User: What surface of the target, a bacterial RsbT co-antagonist protein RsbRD N-terminal domain-containing protein, does this antibody Fv cover?

Target: MNQKKFKKLFEEHRDKILEAWNKISDNDMRFIDGDIEKFLEKTSKLYQIPREIILRELDAVQKNIDEGIETDFASRLDPTE

Starting design: VH: QVQLVQSGAEVKKPGSSVKVSCKASGGKIVYSRISWVRQAPGQGLEWMGWINQFYGLLNYAQKFQGRVIITADESSNTAYMELNSLKSEDTAVYYCAKYAARPVPDEGGRKYEYTRIWGQGTMVTVSS VL: DIVLTQTPLSLPVSLGDQASISCRSSQSLETSDGIHFLHWYLQKPGQSPKLLIYKVSNLASGVPDRFSGSGSGTDFTLKISRVEAEDLGVYFCSQATRQGRETFGAGTKLELK

Advisor: It covers two helical stretches, around Leu18 and from Ile53 to Glu67, and the loop running on to Glu81. VH reaches all three, while VL meets the loop's far end. Antibody residues are marked VH or VL and numbered sequentially along each chain; unmarked residues are the target's. All structures and outcomes here are computed, with none tested by experiment.

User: In which direction does VH Phe54Pro + VH Tyr112Asn push binding?

Advisor: Steeply downward, in the prediction. VH Phe54, in CDR-H2, lies against Arg56, Glu57, Ala60 and Phe73, and its backbone hydrogen-bonds to Arg56. VH Tyr112, in CDR-H3, rests on Glu19 and Asn22. The variant cannot be placed reliably, perhaps because two separate patches lose an aromatic ring.

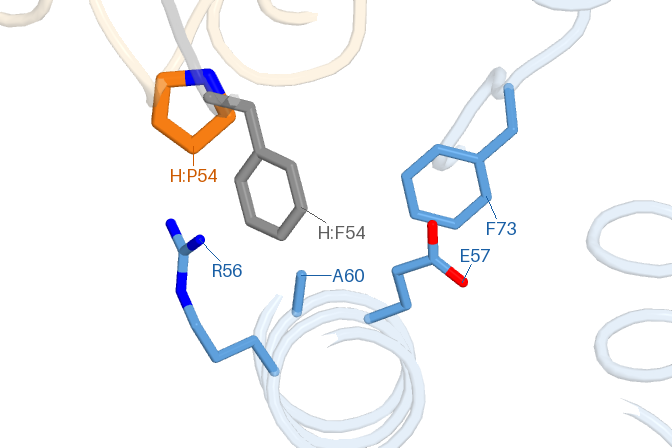
VH Phe54Pro overlaid on the earlier pose, with the old side chain gray, the new one orange, and target Arg56, Glu57, Ala60 and Phe73 blue. Only one of the repeated predictions is pictured each time, with dashes for its possible hydrogen bonds; the discussion ignores those that don't recur across predictions.

User: Does VH Pro103Leu + VL Phe37Tyr do anything to binding at all?

Advisor: Yes, it strengthens predicted binding, and this becomes the working design. VH Pro103 in CDR-H3 has no stable contact, whereas leucine reaches Glu19, plausibly covering its hydrocarbon portion. In CDR-L1, VL Tyr37 lies against Asp78 and Pro79 just as phenylalanine does. The leucine supplies the new contact, but either change could contribute.

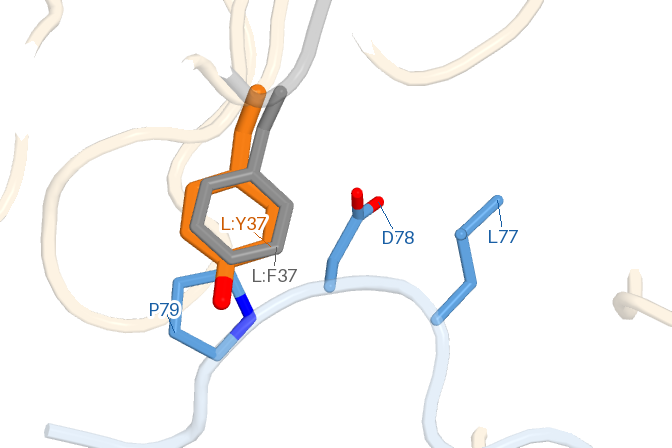
VL Phe37Tyr beside target Leu77, Asp78 and Pro79.

User: What is the net effect of adding VH Phe54Trp + VH Tyr114Arg?

Advisor: A large loss of predicted binding, with no dependable pose. Tryptophan may be too bulky for the site by Arg56, while arginine puts a charge where VH Tyr114, in CDR-H3, covers nonpolar Ala74 and Leu77.

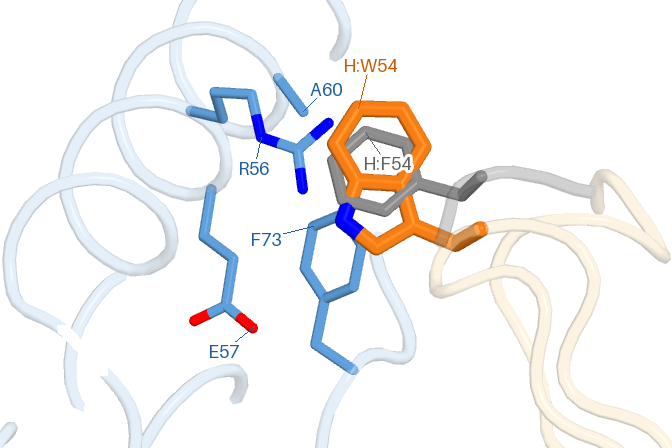
VH Phe54Trp with target Arg56, Glu57, Ala60 and Phe73.

User: Judge VH Leu103Ile + VH Tyr114Met: does binding drop?

Advisor: Yes, it is predicted to drop. Isoleucine keeps Glu19 and adds Leu18, and methionine still covers Ala74 and Leu77, so the local contacts don't explain it. The cost may lie elsewhere: VH Arg33 loses hydrogen bonds to Thr80 and the Pro79 backbone, and VH Ala101 leaves Ala74.

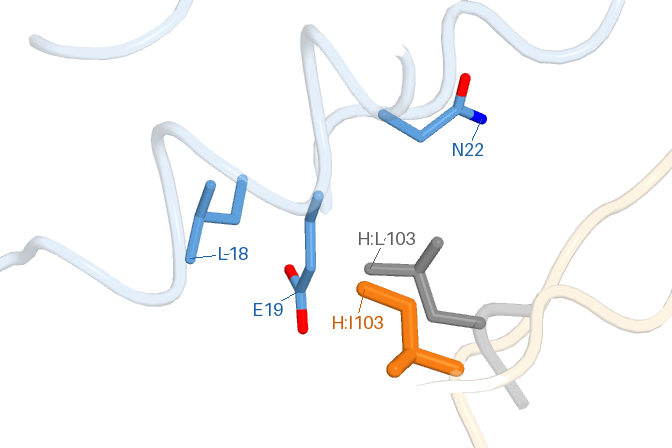
VH Leu103Ile near target Leu18, Glu19 and Asn22.

User: Is binding worse or better with VH Phe54Ile + VH Tyr114Leu?

Advisor: Far worse, as modelled, and no convincing pose emerges. Both replacements stay hydrophobic, which suggests that a flat ring matters beside Arg56, over Ala74 and Leu77, or in both places.

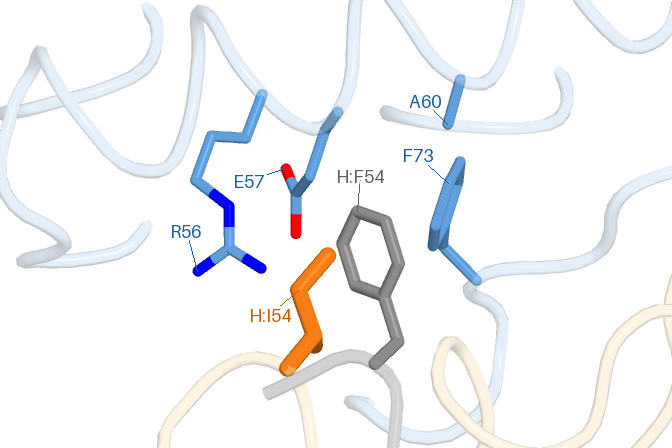
VH Phe54Ile with target Arg56, Glu57, Ala60 and Phe73.

User: Which way does VH Phe54Lys + VH Arg110Met move binding?

Advisor: Sharply down, by prediction, leaving the pose uncertain. In the working design, VH Arg110 of CDR-H3 touches Leu18, hydrogen-bonds to the Ile24 backbone and forms a salt bridge with Asp26. Methionine cannot supply that charge, and lysine trades a ring for a positive group that Arg56 may repel.

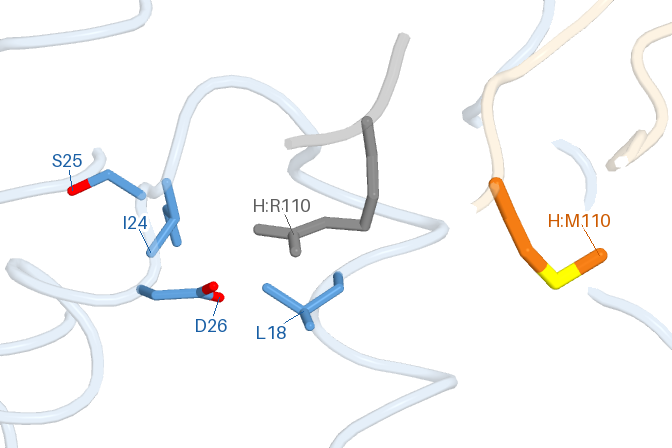
VH Arg110Met overlaid on the earlier pose, with target Leu18, Ile24 and Asp26.

User: Does VH Tyr99Asn + VL Ala96Pro affect binding at all?

Advisor: Yes, it weakens computed binding. In CDR-H3, asparagine preserves the hydrogen bond from VH Tyr99 to Asp78 but loses the ring's packing against Leu77 and Asp78. In CDR-L3, proline gives up the alanine's contact with Asp78. VH Arg33 again loses its bonds to Pro79 and Thr80. Keeping one polar link apparently cannot offset all this.

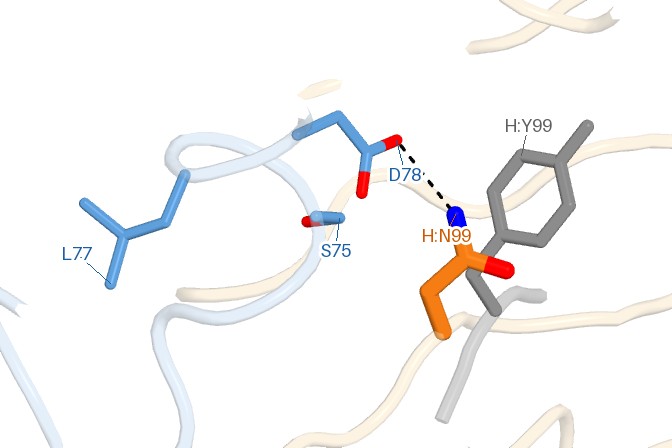
VH Tyr99Asn beside target Ser75, Leu77 and Asp78.

User: Consider VH Leu103Asn + VH Lys111Arg: does binding fall?

Advisor: Yes, predicted binding falls. Asparagine loses the leucine's contact with Glu19, consistent with that spot suiting a nonpolar side chain. VH Lys111 only grazes Asn22, and arginine finds no lasting partner. VH Ala101 also leaves Ala74, although VH Tyr112 gains a hydrogen bond to the Leu18 backbone.

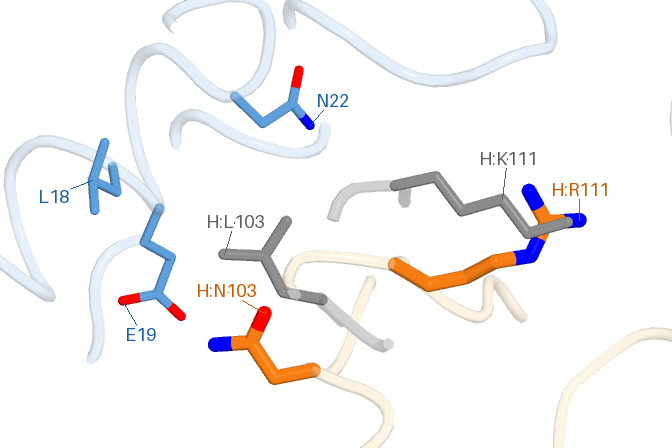
VH Leu103Asn + VH Lys111Arg near target Leu18, Glu19 and Asn22.

User: Does binding come out worse or better with VH Ser32Arg + VH Tyr55Asp?

Advisor: Much worse in the prediction, with no reliable placement. VH Tyr55 in CDR-H2 lies against Ile53 and Glu57 and hydrogen-bonds to the latter, so aspartate would set one acid beside another. VH Ser32 in CDR-H1 just brushes Asp72 and Ser75, where arginine might not fit.

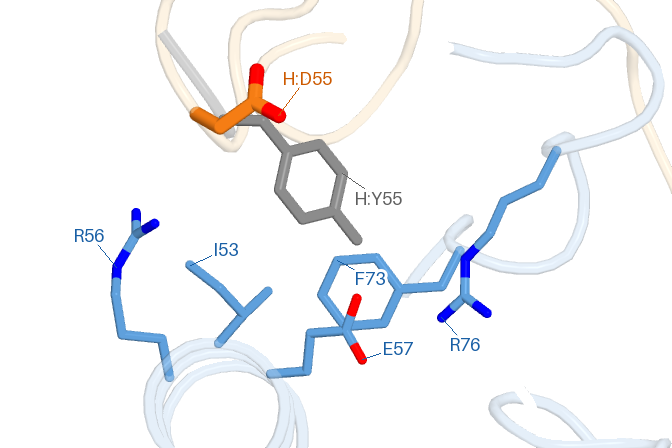
VH Tyr55Asp overlaid on the earlier pose, with target Ile53, Glu57 and Arg76.

User: In which direction does VH Phe54His + VL Gln99Leu take binding?

Advisor: Far downward, as computed, and the pose is unresolved. Histidine offers a smaller, more polar ring to the site by Ala60 and Phe73. VL Gln99 in CDR-L3 contacts Thr80 and Glu81, polar neighbours that may suit leucine poorly.

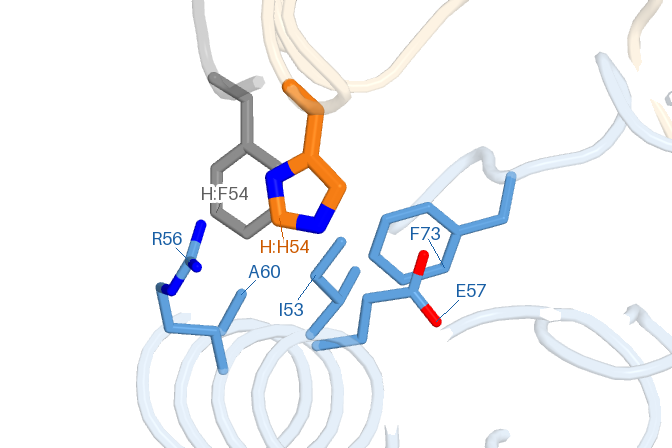
VH Phe54His with target Ile53, Arg56, Glu57, Ala60 and Phe73.

User: Does VH Phe54Gly + VL Gln99Val make any difference?

Advisor: Yes, it greatly weakens predicted binding, again without a trustworthy pose. Glycine removes the side chain that lies on the helix. Valine, branched close to the main chain, might disturb the backbone hydrogen bond between VL Gln99 and Glu81.

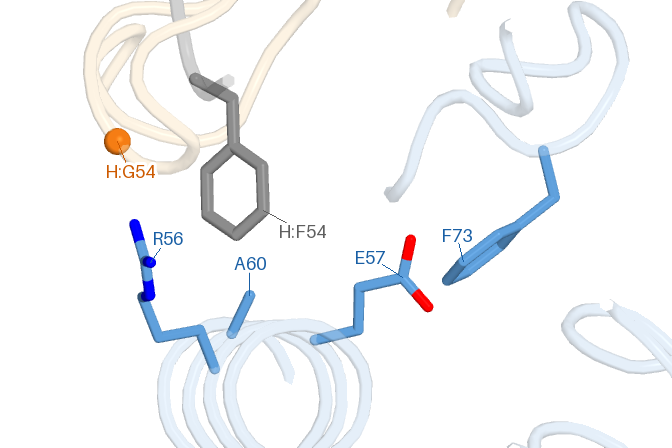
VH Phe54Gly with target Arg56, Glu57, Ala60 and Phe73.

User: What is the net result of VH Ala101Arg + VL Thr31Asp?

Advisor: A predicted gain in binding, and both changes join the working design. VH Ala101 in CDR-H3 touches only Ala74. Arginine keeps that contact, lies against Asn22 and hydrogen-bonds to the backbones of Glu19 and Ala20, while its own backbone bonds to Asp72. Its reach seems to tie helix and loop together.

The pose shifts too: VH Tyr55 gains packing with Arg76, and VH Tyr99 trades its Leu77 contact and Asp78 hydrogen bond for contact with Pro79. VL position 31 has no stable contact either way, though an indirect contribution remains possible.

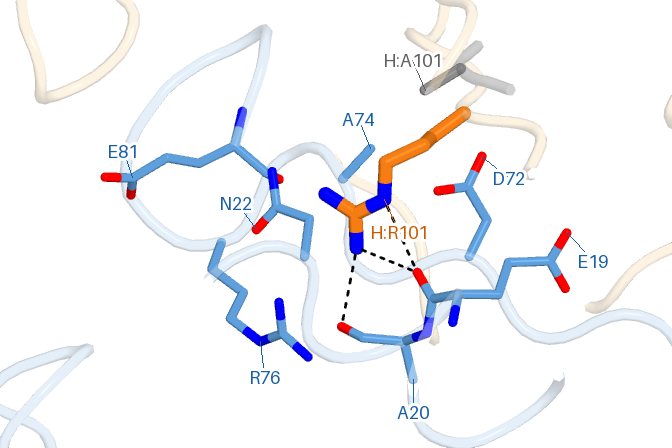
VH Ala101Arg among target Glu19, Ala20, Asn22, Asp72 and Ala74.

User: Judge VH Asn52Leu + VH Ala100Arg: does binding drop?

Advisor: No, it is predicted to climb, and the working design takes both changes. VH Asn52 and VH Ala100 merely skim Ser75 and Asp72, respectively. Now the CDR-H2 leucine rests on Arg76, probably along its aliphatic stem, and the CDR-H3 arginine forms a salt bridge with Glu70. Together these appear to outweigh the lost hydrogen bond from VH Arg110 to Ile24.

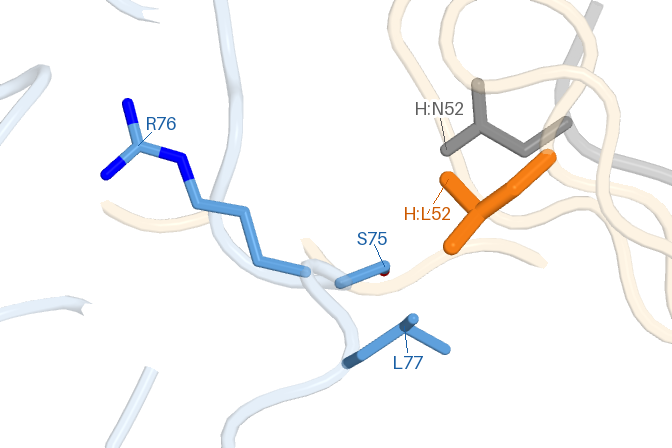
VH Asn52Leu beside target Ser75, Arg76 and Leu77.

User: Is binding worse or better with VH Phe54Leu + VH Leu57Tyr?

Advisor: Far worse, by prediction. Leucine touches Phe73 but loses the phenylalanine's packing with Arg56 and Glu57 and its backbone hydrogen bond to Arg56. VH position 57 has no stable contact before or after, so the missing ring is the likelier cause, though it is not isolated.

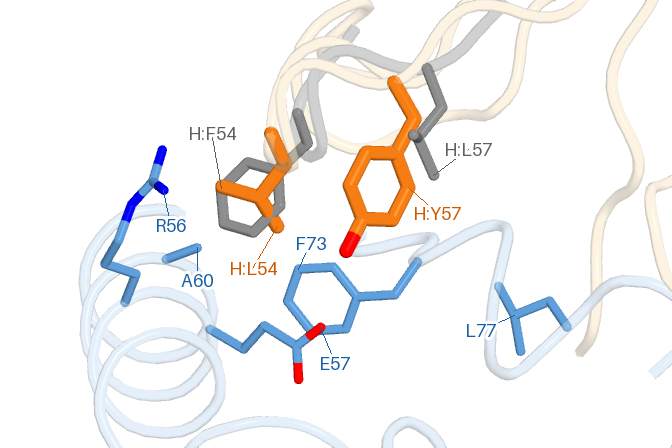
VH Phe54Leu + VH Leu57Tyr with target Arg56, Glu57, Ala60, Phe73 and Leu77.

User: Which way does VH Tyr99Ser + VH Tyr112Val push binding?

Advisor: Downward, as modelled. By now VH Tyr99 only grazes Asp72, and serine gains contact with Glu81, bonding to its backbone. Valine keeps Asn22 but loses both the packing and the hydrogen bond of VH Tyr112 at Leu18, while VH Arg101 slips off Asn22. The losses on that side probably dominate.

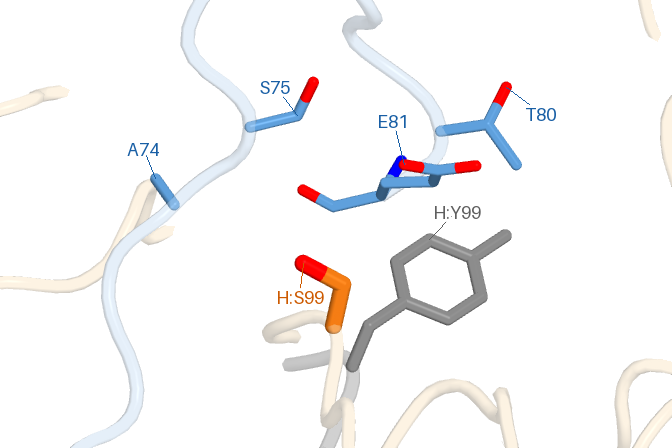
VH Tyr99Ser near target Ala74, Ser75, Thr80 and Glu81.

User: Which design is best overall?

Advisor: The one carrying VH Asn52Leu + VH Ala100Arg + VH Ala101Arg + VH Pro103Leu + VL Thr31Asp + VL Phe37Tyr. It is predicted to bind far better than the start, with moderate confidence in its interface.

Final design: VH: QVQLVQSGAEVKKPGSSVKVSCKASGGKIVYSRISWVRQAPGQGLEWMGWILQFYGLLNYAQKFQGRVIITADESSNTAYMELNSLKSEDTAVYYCAKYRRRLVPDEGGRKYEYTRIWGQGTMVTVSS VL: DIVLTQTPLSLPVSLGDQASISCRSSQSLEDSDGIHYLHWYLQKPGQSPKLLIYKVSNLASGVPDRFSGSGSGTDFTLKISRVEAEDLGVYFCSQATRQGRETFGAGTKLELK

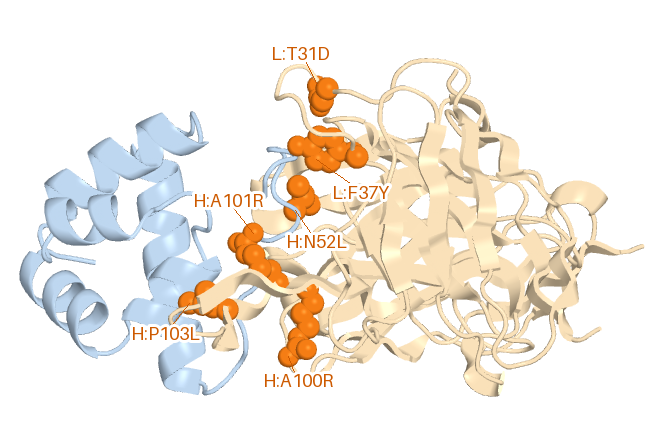
The final complex, with the target pale blue, the binder pale orange and the changed side chains as orange spheres.

User: What does this target want from a binder?

Advisor: The predictions favor an interface carried mainly by VH. Aromatic rings cover the helices: VH Phe54 and VH Tyr55 around Glu57, VH Tyr31 at Ala60, and VH Tyr112 at Leu18. Positive side chains meet the acids, with VH Lys28 at Glu67, VH Lys98 at Asp72, VH Arg100 at Glu70 and VH Arg110 at Asp26, while VH Arg101 bonds to the backbone at Glu19 and Ala20. VH Leu52, VH Leu103 and VL Tyr37 add packing.

Since the changes come in pairs, single-position preferences are inferences. The predictions argue most consistently against replacing VH Phe54, even with another ring or hydrophobic residue. They also disfavor an acid at VH 55, a small polar residue at VH 103, and giving up the tyrosines at VH 99, VH 112 and VH 114.